Our target is a DUF1573 domain-containing protein from an unclassified Desulfobacter. The site we are looking at is a set of beta strands and nearby loops, carrying a mixture of aromatic, aliphatic and charged side chains.

Here is the target's sequence: MVKIHTNDPVSRVVTVSMSGLVRELARIEPKLISLEGKAGTAVTAQVKIFPVAVPDFNITDTTAKDGKHIDFSLEKQKEGAKPVFLLTVRNKKESPDRFFDIIIMTTDTTPKREIRVRVFGNILP

The binder is a 125-residue nanobody, and we start from this sequence: DVQLVESGGGLVQPGGSLRLSCAASGFTFSTYLMGWFRQAPGKEREFIGAIDSGDGSTYYAVSEKGRFTISRDNSKNTLYLQMNSLRPEDTAVYYCAAVKFNFDFYDDEEYYRYWGQGTLVTVSS

Folding the sequences together gives this model.
Amino acid sequence: MVKIHTNDPVSRVVTVSMSGLVRELARIEPKLISLEGKAGTAVTAQVKIFPVAVPDFNITDTTAKDGKHIDFSLEKQKEGAKPVFLLTVRNKKESPDRFFDIIIMTTDTTPKREIRVRVFGNILP
Amino acid sequence: DVQLVESGGGLVQPGGSLRLSCAASGFTFSTYLMGWFRQAPGKEREFIGAIDSGDGSTYYAVSEKGRFTISRDNSKNTLYLQMNSLRPEDTAVYYCAAVKFNFDFYDDEEYYRYWGQGTLVTVSS
Repeated sequence: MVKIHTNDPVSRVVTVSMSGLVRELARIEPKLISLEGKAGTAVTAQVKIFPVAVPDFNITDTTAKDGKHIDFSLEKQKEGAKPVFLLTVRNKKESPDRFFDIIIMTTDTTPKREIRVRVFGNILP
Repeated sequence: DVQLVESGGGLVQPGGSLRLSCAASGFTFSTYLMGWFRQAPGKEREFIGAIDSGDGSTYYAVSEKGRFTISRDNSKNTLYLQMNSLRPEDTAVYYCAAVKFNFDFYDDEEYYRYWGQGTLVTVSS
């Protein structure tokens, strides 16, 4: 009925004229990670990842594309009967900086799919 | 609901000129970094140039210096690309893109959050 096309290389929905949409795996809230704060203080941010794909999937690997400015952890939780993933991201440098990274979470779907989250850092003096 | 809509593409002869427009809605246009990209058939999408939200500074891919000019009109929420001295190798789909952060990553397509659907430019005799 309606073609949905995005050219965002991080979050892609591919519209094929006679075929179905590539369904999103999860809803991400908030949609990106913003690390804002003063250098030398704890600067962290979190996003929740709500799986929406069927059948349910797990996240089997988590990496950062660059990895130089951030540390991260992923925790699987439950909200009611449904799994939820809590991604926590921390600035790991003590100095002021402005940086950009992408956290890439590999799922156990078939074929394997990824969930990607942009990370923006604005660490002030 | 964010939208970026390119227009002004078409058939043009080598040596000719063309002005592309990108109409933006759904965000505060004046605070966003805006970029232009293109993708020729069978090639990866490549950076053309960008224009800063602040002082209006422009950045261009080395290959495009002197032929292309990026401008913006914040009162019309519109980004422009003026292309002169067009060559057959400029044949591509041209995309505008937007991101709210003005960090030094303007030539990385993964940096840009929002993307238009593209407008085709064909340079042929």

Every structure and binding effect I describe comes from computation, and none has been measured. We compare each design with the template, meaning the best design so far. Residues are numbered sequentially along each chain, without an antibody numbering scheme.

## Design 1: p.Phe101Met

We begin in the binder's CDR3 loop, replacing a phenylalanine with methionine. The starting nanobody cannot be placed reliably on the target, so we don't know what the ring touches. With p.Phe101Met, the binder is predicted to bind less tightly. Its placement is also uncertain, leaving no contacts to explain the result.

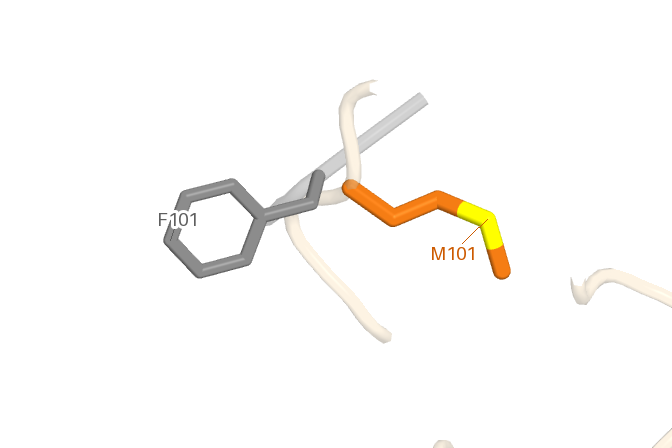
In this view of p.Phe101Met, with the old binder laid onto the new pose, the old side chain is gray and the new one orange, while target residues, blue elsewhere, are too distant to appear. These views use one predicted model apiece and draw its polar contacts as dashes; the description keeps to bonds found in a majority of the models.

## Design 2: p.Phe105Tyr

Back on the starting sequence, we add a hydroxyl to another CDR3 phenylalanine whose contacts are unknown. Following p.Phe105Tyr, we expect the target to be bound better than by the template. We now have a credible complex, in which the tyrosine rests against target Phe99 and Phe100 and hydrogen-bonds to the Phe100 backbone. The hydroxyl probably anchors the ring to that strand. This design becomes our template.

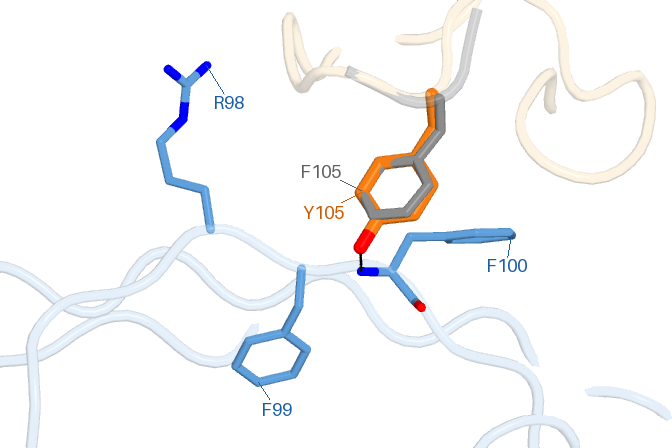
Here is p.Phe105Tyr beside target Arg98, Phe99 and Phe100.

## Design 3: p.Phe103Lys

Next, lysine replaces CDR3's Phe103, which lies against target Arg98, Phe99, Phe120, Gly121 and Asn122. The p.Phe103Lys substitution sharply reduces predicted affinity, and the binder no longer has a dependable position. Lysine presumably cannot cover that broad surface, and it brings a positive charge toward target Arg98.

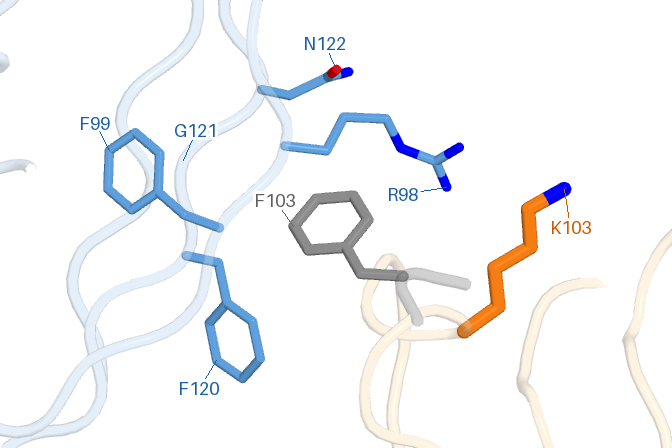
Overlaid on the template's pose, p.Phe103Lys appears with target Arg98, Phe99, Phe120, Gly121 and Asn122.

## Design 4: p.Tyr111Arg

Further along CDR3, Tyr111 touches target Phe100 and Phe120. After p.Tyr111Arg, the modelled binder holds on far more loosely than the template does. No reliable complex emerges, and a charged side chain is probably a poor partner for those two rings.

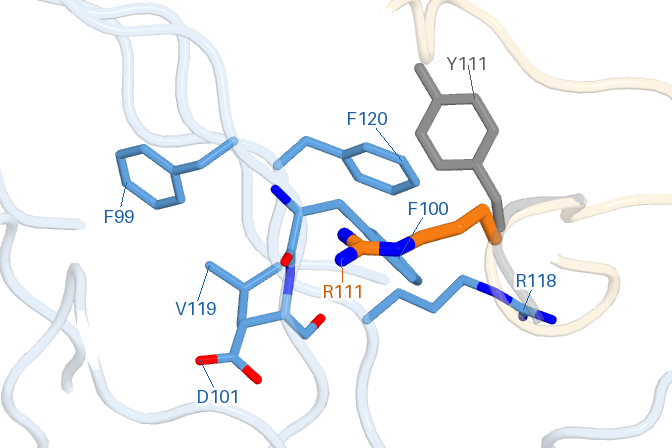
We see p.Tyr111Arg on the template's pose, near target Phe100, Arg118 and Phe120.

## Design 5: p.Tyr111Val

Now valine takes that tyrosine's place against target Phe100 and Phe120. With p.Tyr111Val, computed binding is much weaker, and the placement is unresolved. Valine is hydrophobic but short, which suggests that this position needs reach or a flat face as well.

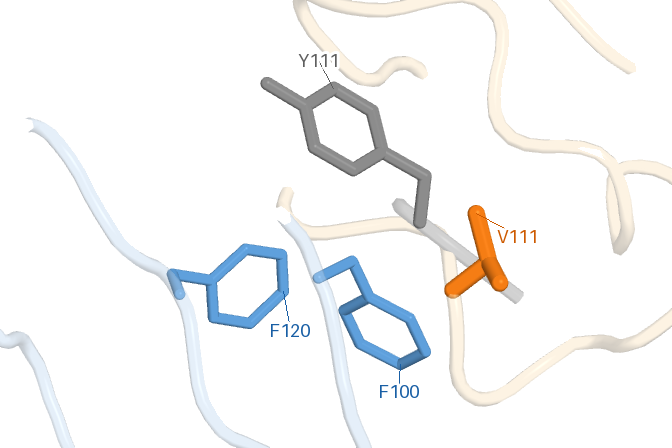
This shows p.Tyr111Val with target Phe100 and Phe120.

## Design 6: p.Phe101Met

We return to methionine at 101, this time in a template where the binder's phenylalanine meets target Phe120. Following p.Phe101Met, the target is predicted to be bound far worse, with no trustworthy geometry. Methionine thus loses in both backgrounds, perhaps because a flexible chain cannot reproduce the contact between rings.

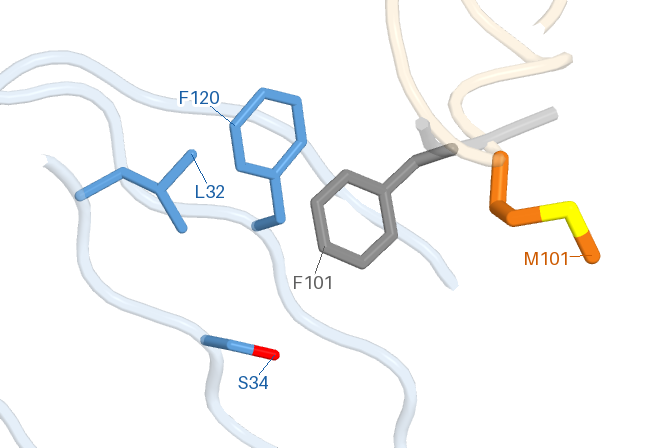
The template's pose places p.Phe101Met near target Leu32, Ser34 and Phe120.

## Design 7: p.Phe101Val

What about valine for that same ring beside target Phe120? The p.Phe101Val substitution greatly lowers computed affinity. There is no settled complex to inspect, but with two nonaromatic replacements faring badly, the ring itself seems to matter.

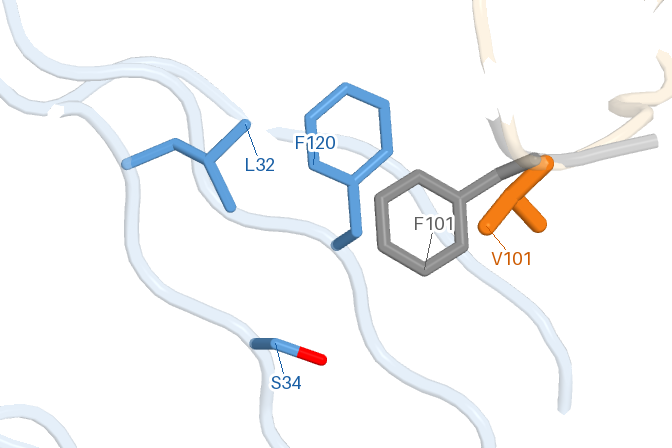
Target Leu32, Ser34 and Phe120 accompany p.Phe101Val, superimposed on the template's pose.

## Design 8: p.Tyr105Leu

Leucine now replaces the binder's Tyr105, which contacts target Phe99 and Phe100 and bonds to the latter's backbone. After p.Tyr105Leu, we expect a much looser hold than the template's. The binder's position becomes doubtful, plausibly because leucine supplies neither the ring nor the hydrogen bond.

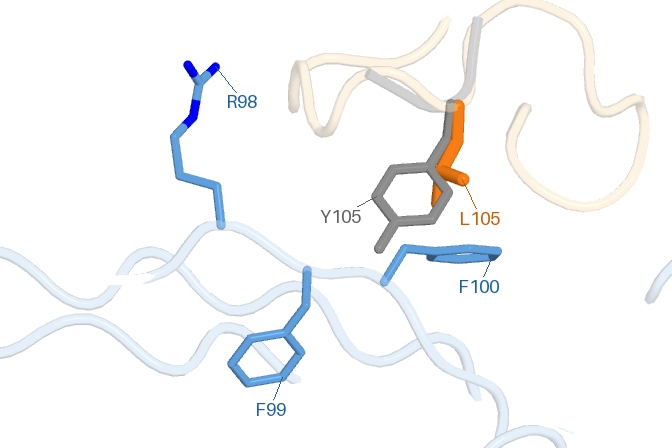
Here p.Tyr105Leu is laid onto the template's pose by target Arg98, Phe99 and Phe100.

## Design 9: p.Glu110Tyr

Glu110 in CDR3 forms salt bridges with target Lys65 and Arg116, touches Pro9, Val10 and Ile102, and hydrogen-bonds through its own backbone to Arg118. With p.Glu110Tyr, the binder is predicted to bind far less tightly and cannot be positioned with confidence. The likely costs are the lost charge and a bulky ring in its place.

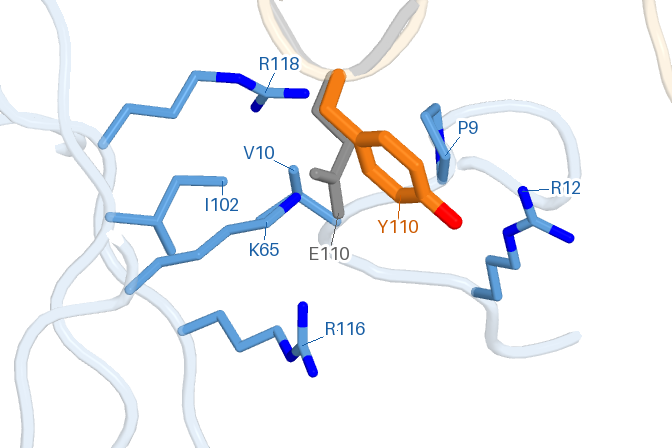
On the template's pose, p.Glu110Tyr is shown among target Pro9, Lys65, Ile102, Arg116 and Arg118.

## Design 10: p.Glu109Ala

Its CDR3 neighbor, Glu109, leans on target Pro9 and pairs with target Arg12. Following p.Glu109Ala, we expect the target to be bound much worse than by the template. No convincing arrangement remains. Trimming the side chain removes both its charge and most of its surface, and either could matter.

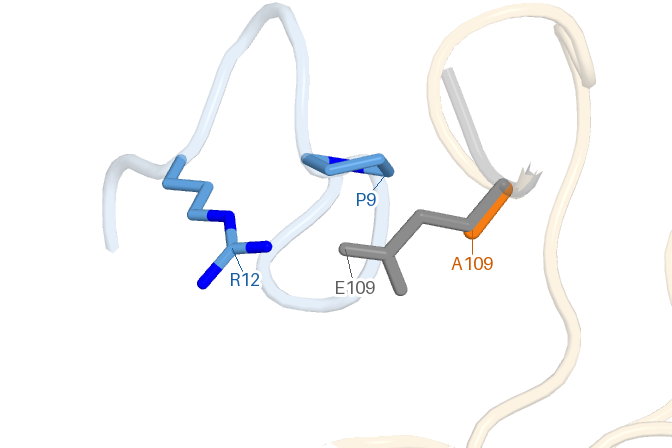
Target Pro9 and Arg12 are drawn with p.Glu109Ala, overlaid on the template's pose.

## Design 11: p.Tyr111Asp

We come back to the binder's Tyr111, against target Phe100 and Phe120, and try aspartate. The p.Tyr111Asp substitution strongly reduces modelled affinity and leaves the complex undefined. A short carboxylate probably offers those rings little, and it is costly to take out of water.

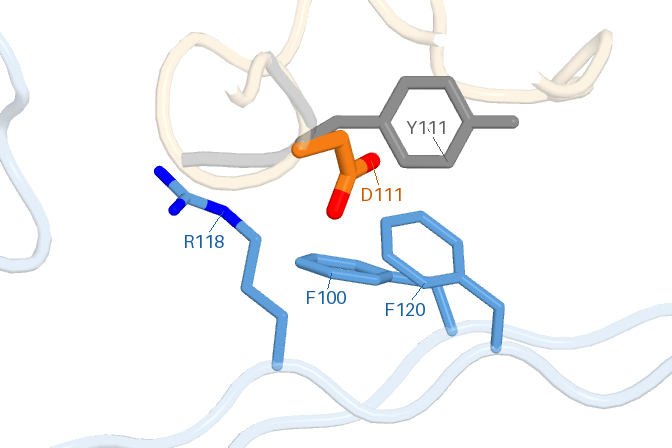
This overlay on the template's pose shows p.Tyr111Asp with target Phe100, Arg118 and Phe120.

## Design 12: p.Glu110Ile

Isoleucine replaces the glutamate that bridges target Lys65 and Arg116 and touches Pro9, Val10 and Ile102. After p.Glu110Ile, the predicted hold is far looser than the template's, without a reliable placement. Despite the nonpolar neighbors, a hydrophobic side chain apparently cannot make up for the salt bridges.

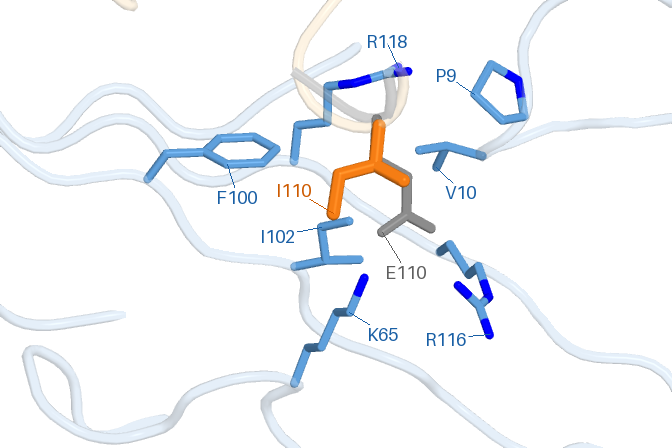
We see p.Glu110Ile on the template's pose, amid target Pro9, Val10, Lys65, Ile102 and Arg116.

## Design 13: p.Tyr105Trp

Now we enlarge the binder's ring at 105, where tyrosine meets target Phe99 and Phe100 and bonds to the backbone. With p.Tyr105Trp, computed binding is much weaker. We get no dependable contacts, but an aromatic side chain alone seems insufficient here.

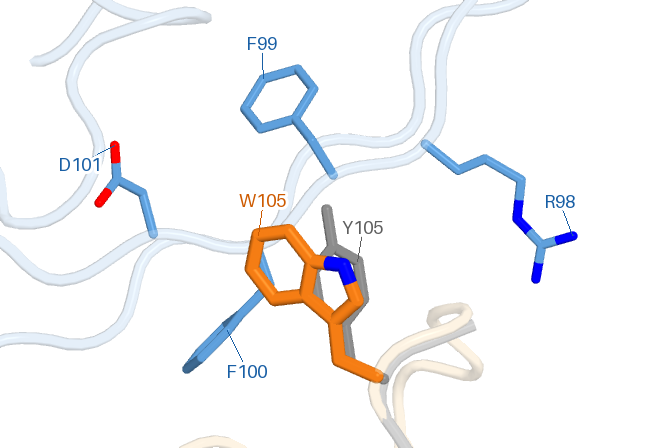
Superimposed on the template's pose, p.Tyr105Trp appears beside target Arg98, Phe99, Phe100 and Asp101.

## Design 14: p.Arg113Leu

Arg113 in CDR3 makes a salt bridge with target Asp8 and sits close to target Arg118. Following p.Arg113Leu, the target is predicted to be bound far better than by the template. The leucine nestles against target Leu32, Arg118 and Phe120. Relief of the repulsion between arginines, together with this nonpolar contact, probably outweighs the lost salt bridge. Our template now carries p.Phe105Tyr + p.Arg113Leu.

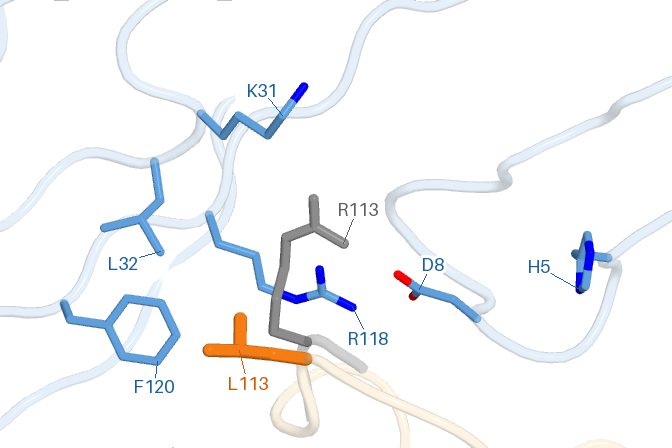
Here is p.Arg113Leu with target Asp8, Leu32, Arg118 and Phe120.

## Design 15: p.Tyr111His

On this template, histidine replaces the tyrosine facing target Phe100 and Phe120. The p.Tyr111His substitution cuts predicted affinity steeply. Histidine still touches both rings, so the contacts alone don't explain the drop. Its smaller, more polar ring may cover them less well, which would fit the other substitutions here.

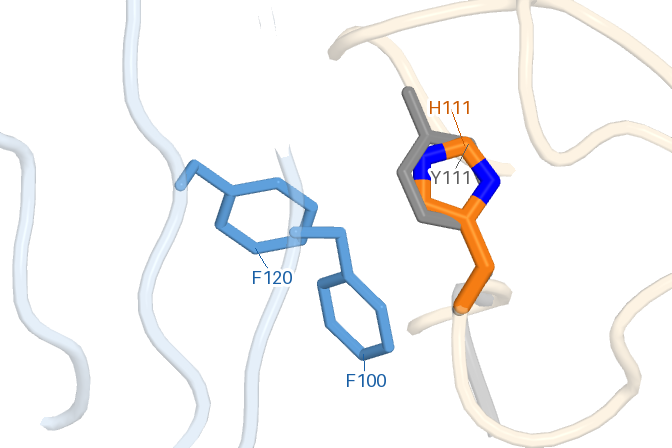
Target Phe100 and Phe120 are shown next to p.Tyr111His.

## Design 16: p.Tyr105Trp

With Leu113 in the binder, we revisit tryptophan in place of the tyrosine that touches target Phe99 and hydrogen-bonds to Phe100. After p.Tyr105Trp, the modelled binder holds on more loosely than the template does. This time we can see the new ring, lying against target Arg98, Phe99 and Phe100 without the backbone hydrogen bond. That bond may well be why tyrosine beats phenylalanine, leucine and tryptophan alike.

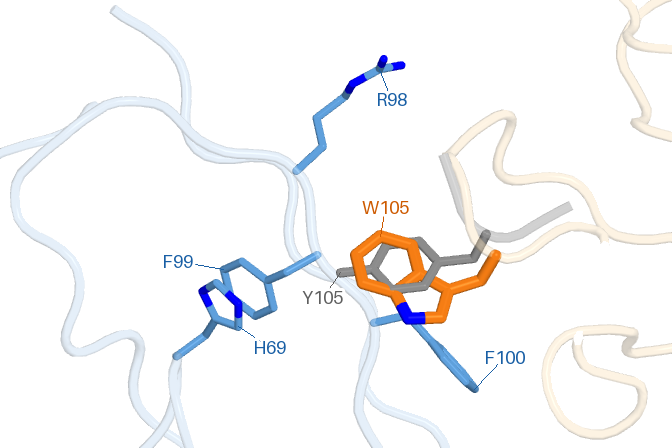
This view shows p.Tyr105Trp with target His69, Arg98, Phe99 and Phe100.

## Design 17: p.Glu110Asp

Here we shorten the binder's Glu110, which pairs with target Lys65 and Arg116 and reaches Pro9, Val10 and Ile102. With p.Glu110Asp, the binder is expected to bind less tightly. Aspartate keeps the salt bridges, the backbone bond and the Ile102 contact, but trades target Pro9 and Val10 for Phe100.

Elsewhere, binder Asp108 gains a salt bridge to target Lys65. However, binder Arg45 loses its hydrogen bond to the target's Asn7 backbone, and binder Glu109 and Leu113 lose touch with target Pro9 and Arg118, respectively. Glutamate's extra length seems to keep the surrounding interface seated.

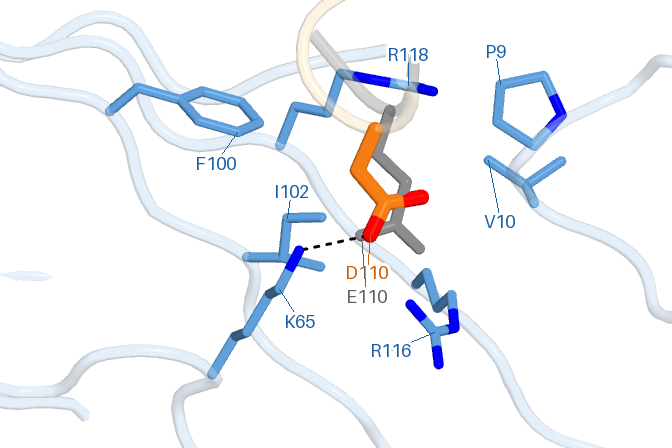
We see p.Glu110Asp among target Pro9, Val10, Lys65, Phe100, Ile102 and Arg116.

## Design 18: p.Asn102Asp

Asn102 in CDR3 hydrogen-bonds through its backbone to target Arg98. Following p.Asn102Asp, the target is predicted to be bound about as well as by the template. The bond persists, presumably because it does not depend on the side chain, and we keep the asparagine.

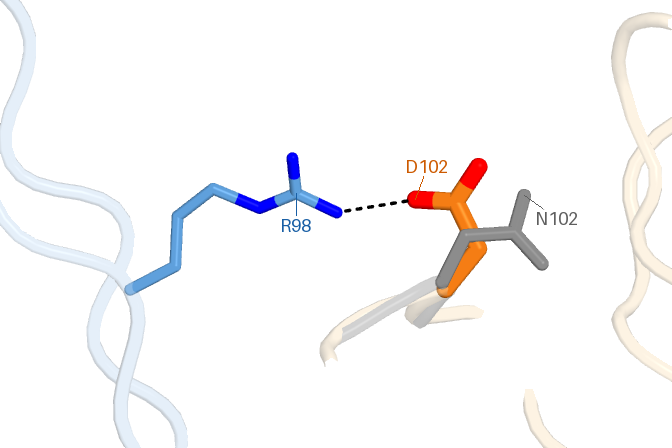
Here p.Asn102Asp is drawn with target Arg98.

## What the target asks of a binder

The best design overall is Design 14, with p.Phe105Tyr + p.Arg113Leu. Its predicted binding is far better than the starting nanobody's, although confidence in the modelled interface is only moderate.

Here is its sequence: DVQLVESGGGLVQPGGSLRLSCAASGFTFSTYLMGWFRQAPGKEREFIGAIDSGDGSTYYAVSEKGRFTISRDNSKNTLYLQMNSLRPEDTAVYYCAAVKFNFDYYDDEEYYLYWGQGTLVTVSS

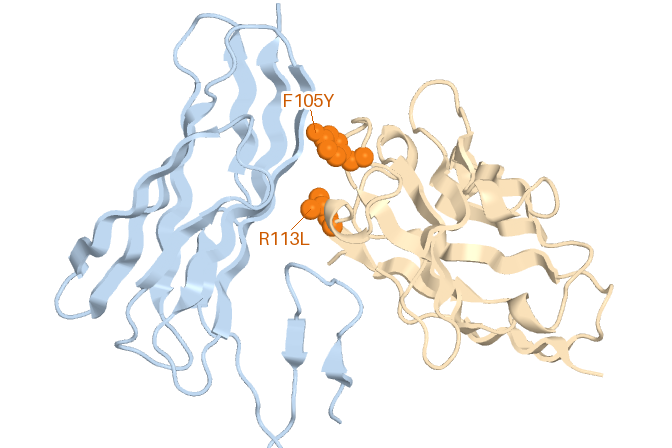
The whole final complex shows the target in pale blue and the binder in pale orange, with the side chains from p.Phe105Tyr + p.Arg113Leu as orange spheres.

The predictions favor a CDR3 that covers target Phe99, Phe100 and Phe120 with aromatic rings. That means phenylalanines at binder positions 101 and 103, a tyrosine at 111, and a tyrosine at 105 that also bonds to the target's backbone. They favor glutamate at 109, beside target Pro9, and at 110, where both charge and length seem to count in meeting target Lys65 and Arg116. At 113 they prefer nonpolar leucine, while 102 accepts asparagine or aspartate. The binder's framework residues Arg45, Tyr95, Trp115 and Gly116 also meet the loop around target Asn7, though we have not tested their contribution.

The same predictions advise against swapping those rings for aliphatic, charged or smaller polar side chains, enlarging the ring at 105, removing either acid, or shortening the one at 110. They also disfavor a positive charge at 113, next to target Arg118, even when it comes with a salt bridge.